Interviewer: The target is the SKP1-like protein of Durio zibethinus: MLSSKKSRVLKIKTSDNEIFEVEEAVATMSKTIKIMAEDCSGEVIPLNNVHSTIFARVIEWCKKHVDDGEDLEYYKGALKNWDATFFEVDQAVLYHLLTAANSLDIKPLLHQGCQRFVDMINGKTVEEIRQLLHIKNDFTNEEEDETLKKLWSSVMGMNSFILL

The starting minibinder is: MITIEEFKALFDRFLSLQIDYATTNSEEDKKELEKVKEELEEAAKEIKDSDGRKELLYFLQSMNEEIQILAGLLKSMKEKAKEEQ

Folding the sequences together gives this model.
């Protein structure tokens, strides 16, 4: 088989000094790795902030999606079967995946992971909320109003975070 | 008058649009986010009864830590999108 840039292998060293050999097309779904590979041709690419267990998961996702492209409209909506299974992890692992996806600049992975994180946030049903209200410590009406105002301001301030 | 069920549905859509806009940086997503944000603000104002206000309080309180984490991630995503341009 004639080689192309698609067949080239990159060597990537994680924060715990594990070496990964990854096909260039797969690895360069990360714009961070793409830039580093262009700047340091032939050298081992260091990822000082990503542990090997998380990086292995990141590469698993990238291998699955390398032929899907980077069109973010494709990734909108509910997670597909494989992707939903991929994100069946606890919140700590999900947080590490999101941190790595952000650092490595893999927007489709970050988008899907954030969608999963929103699903975890929204997992409480209205009936569960009503049950929690029945067992919650009583606040005074004044404490309720002050707390609601602060929480609401935090939620609505989220738009200003986006605009930074 | 909006119920907490209807508020939750609108809030879910608000969060989803936050993610969409943070990743696409498109004018279409921005306009839809602003529209839904306005709808959410108006919906919160219409919850005036004591029971509805307690439901809203607990709903927001139960998610406060997760909302702060998401806000930090969205901020990082937005900053990287700007650097590409």
């Amino acid at each position: 088989m004639l080689s192309s840039k698609k067949s080239r292998v990159l060597k990537i060293k994680t924060s715990d000094n594990e070496i990964f050999e990854v096909e260039e097309a797969v690895a360069t779904m990360s714009k961070t790795i793409k830039i580093m590979a262009e700047d340091c041709s032939g050298e081992v690419i260091p990822l000082n902030n990503v542990h090997s267990t998380i990086f292995a998961r990141v590469i698993e996702w990238c291998k699955k999606h390398v032929d899907d492209g980077e069109d973010l409209e494709y990734y909108k909506g509910a997670l597909k079967n494989w992707d939903a299974t991929f994100f069946e992890v606890d919140q700590a692992v999900l947080y590490h995946l999101l941190t790595a996806a952000n650092s490595l600049d893999i927007k489709p992975l970050l988008h899907q992971g954030c969608q999963r994180f929103v699903d975890m946030i929204n997992g409480k049903t209205v009936e569960e909320i009503r049950q929690l209200l029945h067992i919650k410590n009583d606040f005074t009406n004044e404490e309720e109003d002050e707390t609601l105002k602060k929480l609401w301001s935090s939620v609505m301030g989220m738009n200003s975070f986006i605009l930074l | 008058m909006i119920t907490i069920e209807e508020f939750k549905a609108l809030f879910d859509r608000f969060l989803s649009l936050q993610i969409d806009y943070a990743t696409t940086n498109s004018e279409e997503d921005k306009k839809e986010l602003e529209k839904v944000k306005e709808e959410l603000e108006e919906a919160a104002k219409e919850i005036k009864d004591s029971d509805g206000r307690k439901e809203l309080l607990y709903f927001l309180q139960s998610m406060n830590e997760e909302i702060q984490i998401l806000a930090g991630l969205l901020k990082s995503m937005k900053e990287k999108a700007k650097e590409e341009q």

All structures and effects on binding here are computational predictions, not measurements.

What does Y58Q do?

Designer: Binder Tyr58, on helix 3, rests against target Leu132, Leu133 and Lys136. The replacement is predicted to be severely damaging. No reliable binding pose emerges, probably because glutamine cannot cover that largely nonpolar patch as a ring does.

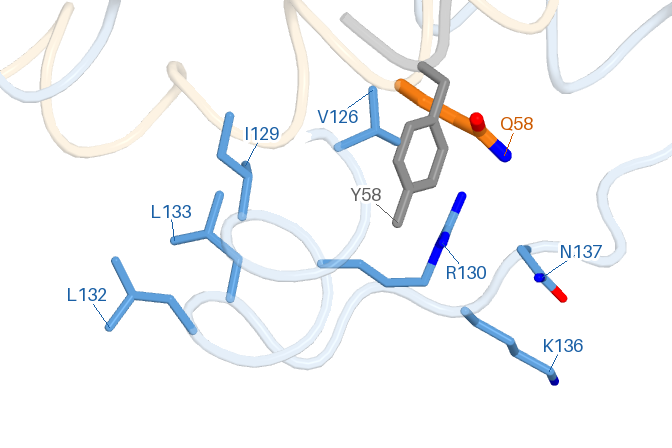
Y58Q beside target Leu132, Leu133 and Lys136, with the old side chain gray, the new one orange and target residues blue. Here and below, any dashes link polar atoms that lie close in one sampled model; only those that persist from model to model count as bonds in the text.

Interviewer: What about F11Y+M77R?

Designer: Phe11 on binder helix 1 touches target Val155, and Met77 on helix 3 touches target Leu110. The predicted effect is strongly negative, leaving the binder's placement uncertain. Both replacements add polarity at hydrophobic contacts, so either could be responsible.

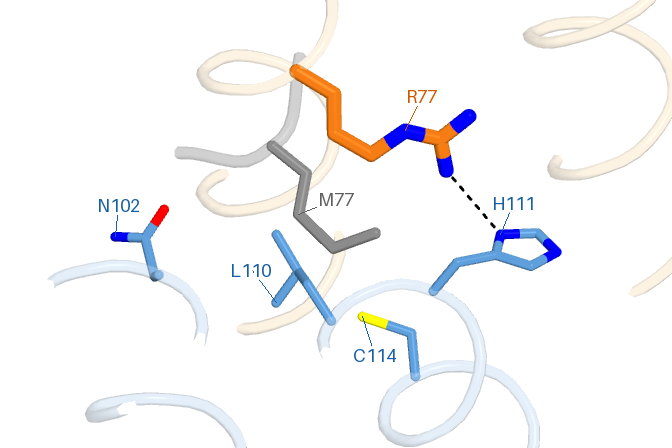
M77R near target Leu110 and Cys114.

Interviewer: And L57Q+L70F?

Designer: On helix 3, Leu57 meets target Glu144, Thr147 and Leu148, while Leu70 meets target Cys114 and Phe117. This variant is expected to be a much weaker binder, with no dependable pose. Glutamine may sacrifice nonpolar packing, or phenylalanine may crowd its site.

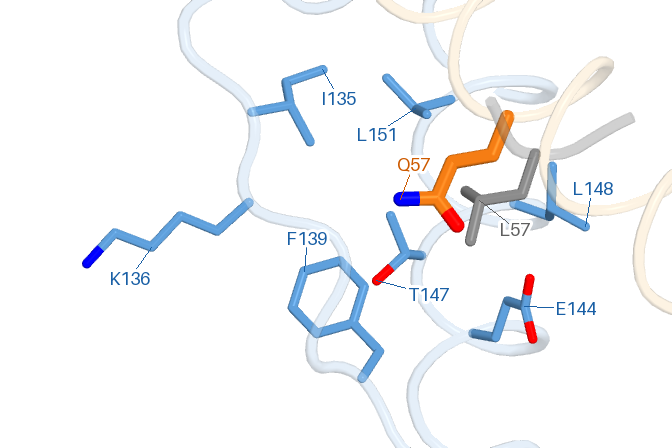
L57Q near target Glu144, Thr147 and Leu148.

Interviewer: How does L60Y fare?

Designer: Binder Leu60, also on helix 3, lies against target Leu151 and Trp152. Tyrosine is predicted to be highly damaging, and the complex becomes uncertain. This hydrophobic site probably cannot accommodate the larger ring or its hydroxyl.

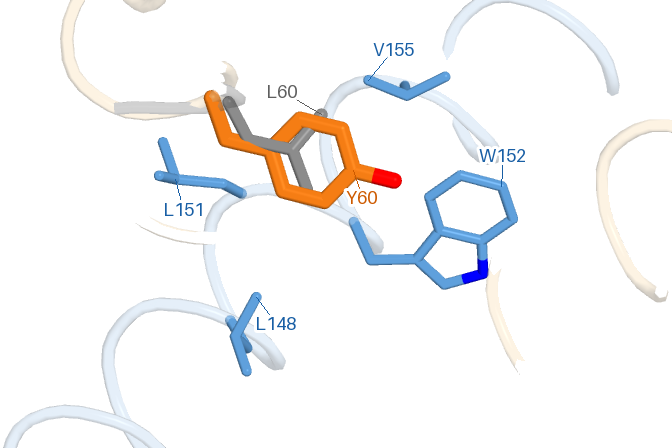
L60Y beside target Leu151 and Trp152.

Interviewer: What happens with K54M?

Designer: Lys54, early in binder helix 3, touches target Glu144. The predicted effect is negative, with no clear pose. Losing a positive charge beside an acidic residue is a plausible cause.

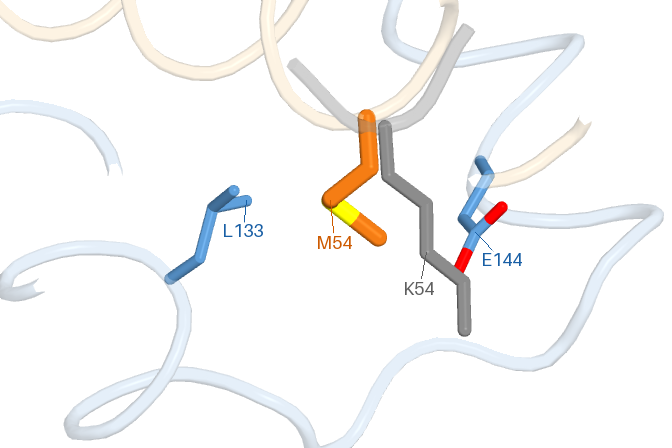
K54M near target Leu133 and Glu144.

Interviewer: And K54R+L70Y?

Designer: These replace the same lysine by target Glu144 and the leucine against target Cys114 and Phe117. A much weaker binder is expected, and its placement is unresolved. Arginine preserves the charge, and both variants with an aromatic at 70 fare badly, so I suspect crowding there, though neither isolates it.

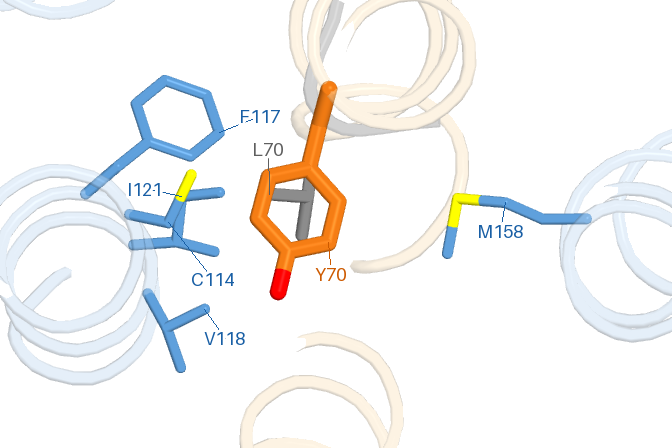
L70Y beside target Cys114 and Phe117.

Interviewer: What does D12R do?

Designer: Asp12 on binder helix 1 hydrogen-bonds to target Asn122. The replacement is predicted to be highly advantageous, and this variant becomes the incumbent, the design that subsequent replacements build on. Arg12 still touches Asn122 and forms a salt bridge with target Asp119, while binder Ser16 gains hydrogen bonds to target Gln115. Removing a negative charge near Asp119 probably relieves repulsion.

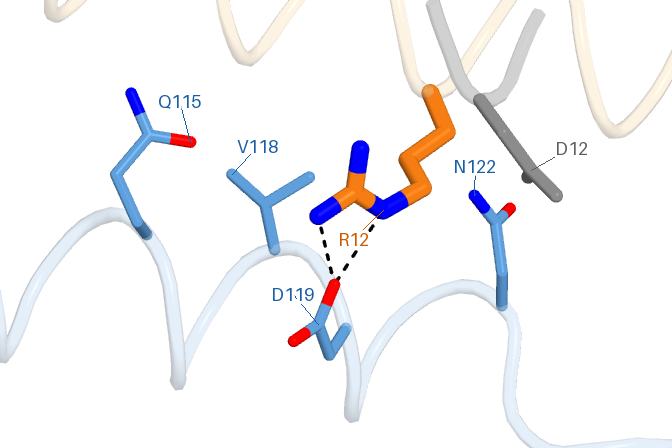
D12R beside target Asp119 and Asn122.

Interviewer: How about R12H+E41D?

Designer: Arg12 has those Asp119 and Asn122 contacts, while Glu41 on binder helix 2 only grazes target Trp152 and Met156. The pair is predicted to be tolerated, without gain, so the incumbent stays. His12 touches target Val118 and hydrogen-bonds to the Ile121 backbone, and Asp41 hydrogen-bonds to target Trp152. The salt bridge at 12 thus seems dispensable, although Asp41 could be compensating.

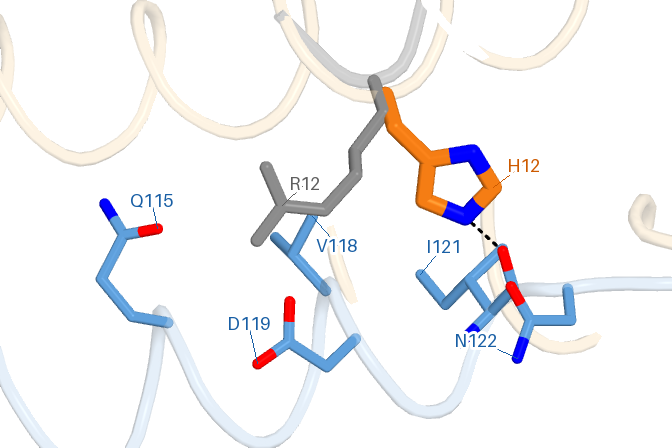
R12H near target Val118, Asp119 and Ile121.

Interviewer: What about L73F?

Designer: Leu73 on binder helix 3 contacts target Leu98. The predicted effect is positive, and L73F joins the incumbent. The ring keeps Leu98 and also reaches target Tyr95, Thr99, Asn102 and Leu110, apparently filling a pocket that leucine leaves partly empty.

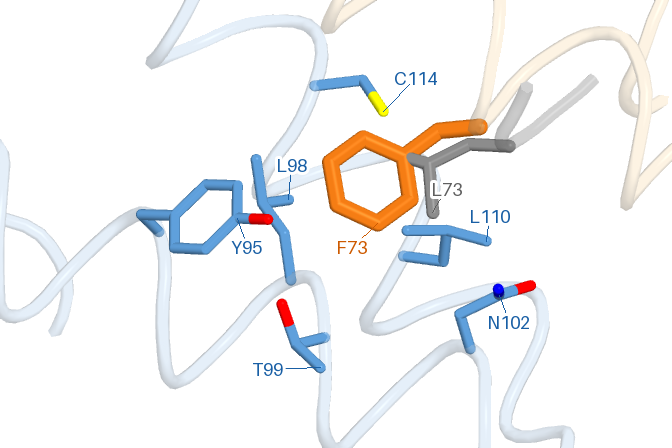
L73F among target Tyr95, Leu98, Thr99, Asn102 and Leu110.

Interviewer: And L57I?

Designer: Binder Leu57 now sits against target Thr147, Leu148 and Leu151. The predicted effect is neutral, so leucine stays. Isoleucine keeps those contacts and adds target Phe139 and Glu144, but binder Leu60 loses target Trp152. Either aliphatic shape seems to serve.

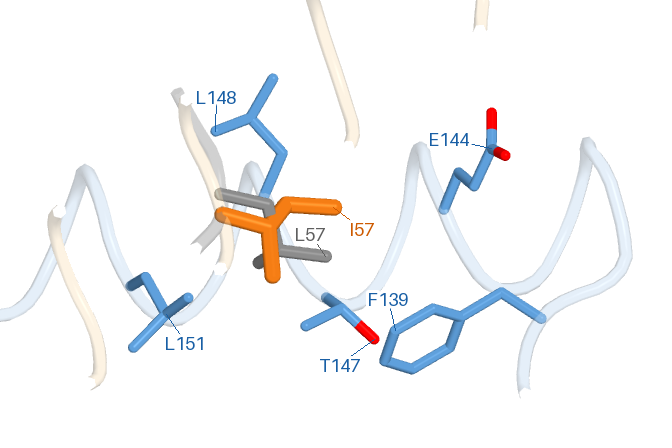
L57I among target Phe139, Thr147, Leu148 and Leu151.

Interviewer: What does I67G do?

Designer: Ile67, midway along binder helix 3, touches target Met158. The variant is expected to be a weaker binder. Glycine makes no lasting target contact, and it may also loosen the helix.

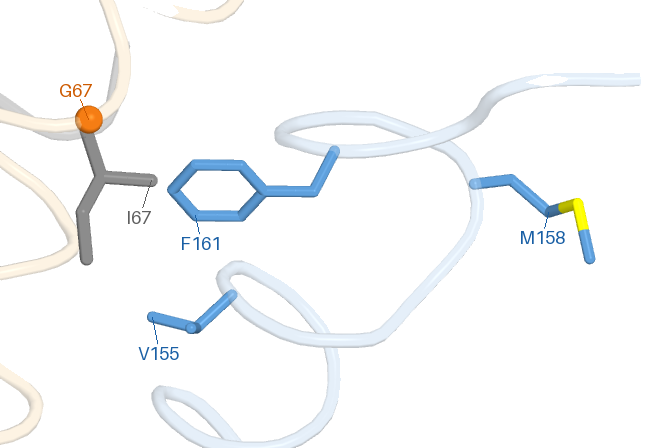
I67G near target Val155, Met158 and Phe161.

Interviewer: How does R12H+E55D compare?

Designer: In this incumbent's model, Arg12 touches target Val118, and Glu55 on helix 3 forms a salt bridge with target Arg130. The pair is predicted to be tolerated, leaving the incumbent in place. His12 meets target Val118 and Asn122 and hydrogen-bonds to Asp119. Asp55 keeps the bridge and touches target Val126. Again, avoiding an acid at 12 seems more important than having arginine.

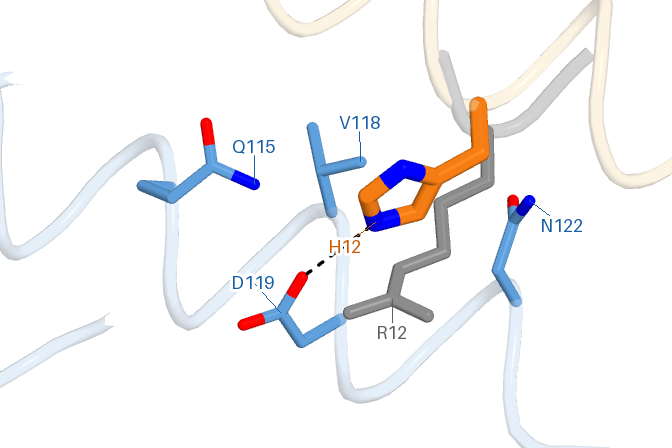
R12H beside target Val118, Asp119 and Asn122.

Interviewer: And E5Q+E34P?

Designer: Glu5 on binder helix 1 touches target Val126, while Glu34 on helix 2 has no consistent target partner. Together the replacements are predicted to be damaging. Neither new residue holds a contact, and binder Ile4 also loses Val126. Proline may disrupt helix 2, but its effect cannot be separated from that of E5Q.

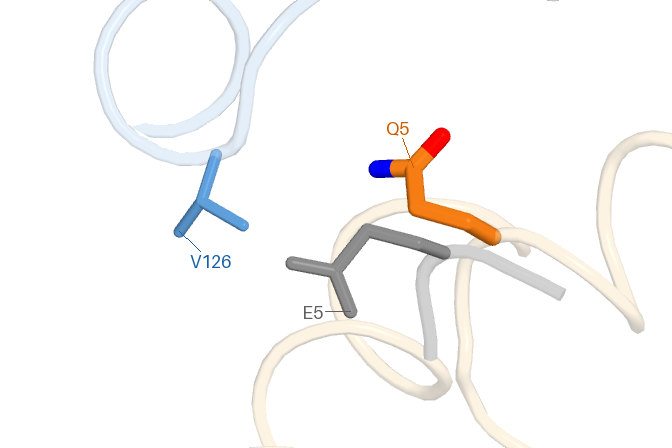
E5Q near target Val126.

Interviewer: What happens with S76W?

Designer: Ser76 on binder helix 3 hydrogen-bonds to target Asn102. The predicted effect is sharply negative, and no credible pose remains. Tryptophan probably forfeits that bond and is too bulky for the space.

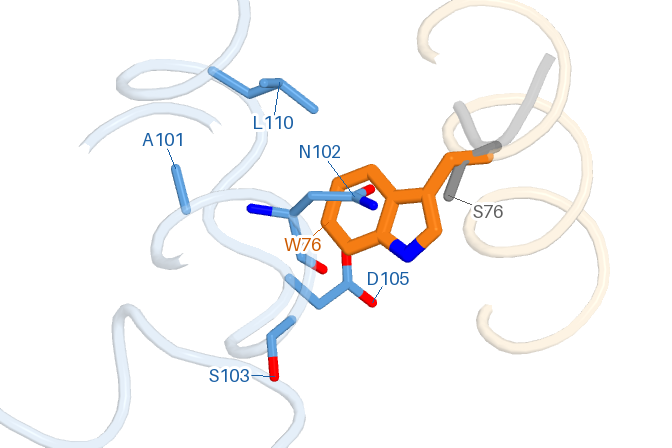
S76W laid onto the earlier design's pose, near target Asn102 and Asp105.

Interviewer: What about S26Y+Y58W?

Designer: Ser26, in a binder loop, brushes target Glu73, and Tyr58 now lies on target Ile129 and Leu133. A weaker binder is expected. Tyr26 only skims target Glu73 and Lys76, while Trp58 shifts to target Arg130. Leaving the hydrophobic patch may be the cost, consistent with Y58Q, though S26Y could contribute.

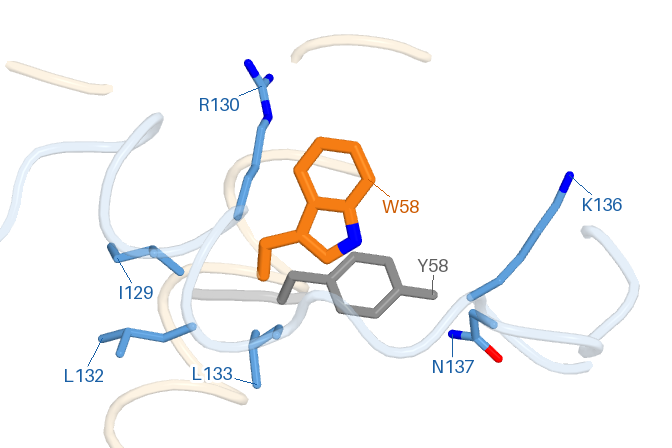
Y58W near target Ile129, Arg130 and Leu133.

Interviewer: And I19V+A44Y?

Designer: Ile19 on binder helix 1 contacts target His111, Cys114, Gln115 and Val118, and Ala44 on helix 2 touches target Trp152. The pair is predicted to be advantageous, and both enter the incumbent. Val19 retains Cys114 and Gln115, while Tyr44 spans target Leu148 and Trp152. Broader hydrophobic coverage by the ring could explain the gain, but neither replacement appears alone.

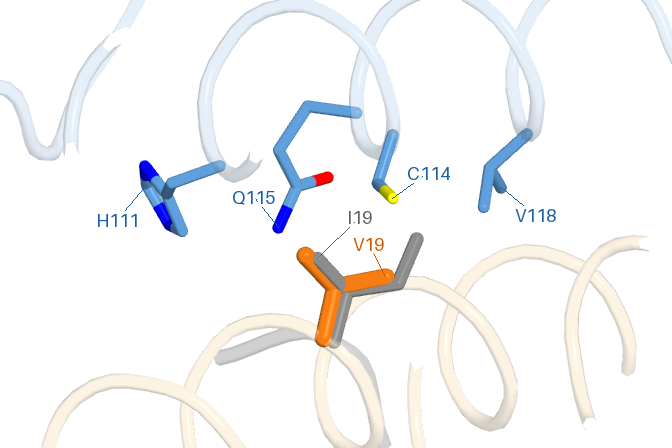
I19V beside target Cys114 and Gln115.

Interviewer: What does A71M+K80R do?

Designer: On binder helix 3, Ala71 scarcely reaches target Ser160, while Lys80 hydrogen-bonds to target Asn102 and forms a salt bridge with Asp105. Predicted binding is essentially unchanged, so the incumbent stays. Arg80 preserves those interactions, suggesting either positive side chain works. Met71 gains target Met158, and the contacts do not explain why no benefit follows.

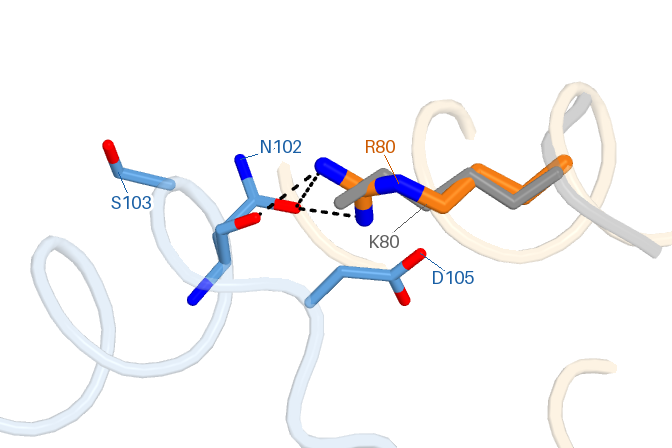
K80R beside target Asn102 and Asp105.

Interviewer: Which design is best overall?

Designer: The one carrying D12R+I19V+A44Y+L73F, which is expected to be a much stronger binder than the start and has a confidently modelled interface: MITIEEFKALFRRFLSLQVDYATTNSEEDKKELEKVKEELEEAYKEIKDSDGRKELLYFLQSMNEEIQILAGFLKSMKEKAKEEQ

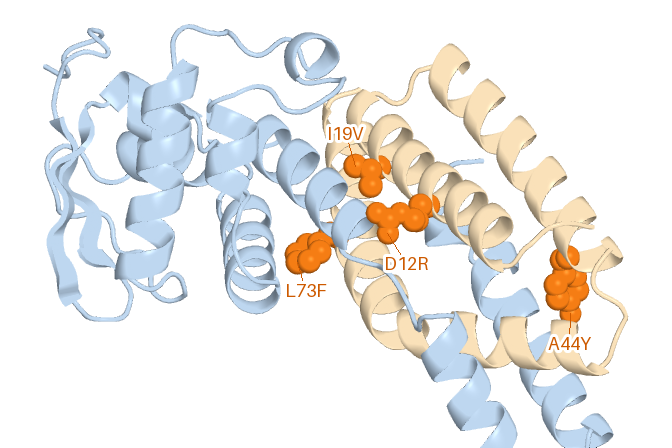
The final complex, with the target pale blue, the binder pale orange and the side chains from D12R+I19V+A44Y+L73F as orange spheres.

Interviewer: What does this target want from a binder?

Designer: The predictions favor a closely fitted hydrophobic face on binder helix 3: leucine or isoleucine at 57, Tyr58, Leu60, Ile67, and Phe73 in the pocket around target Leu98. Paired replacements give less direct support for Phe11, Leu70, Met77, and Val19 together with Tyr44.

Around that face, they favor arginine or histidine at 12 near target Asp119, lysine at 54, a small hydrogen-bonding serine at 76, and lysine or arginine at 80 facing target Asp105.

They argue against aspartate at 12, glutamine at 58, glycine at 67 and large rings at 60 or 76. With less certainty, they also disfavor aromatics at 70, tryptophan at 58, added polarity at hydrophobic contacts and proline within helix 2. Extra bulk appears to help only where the target leaves room for it.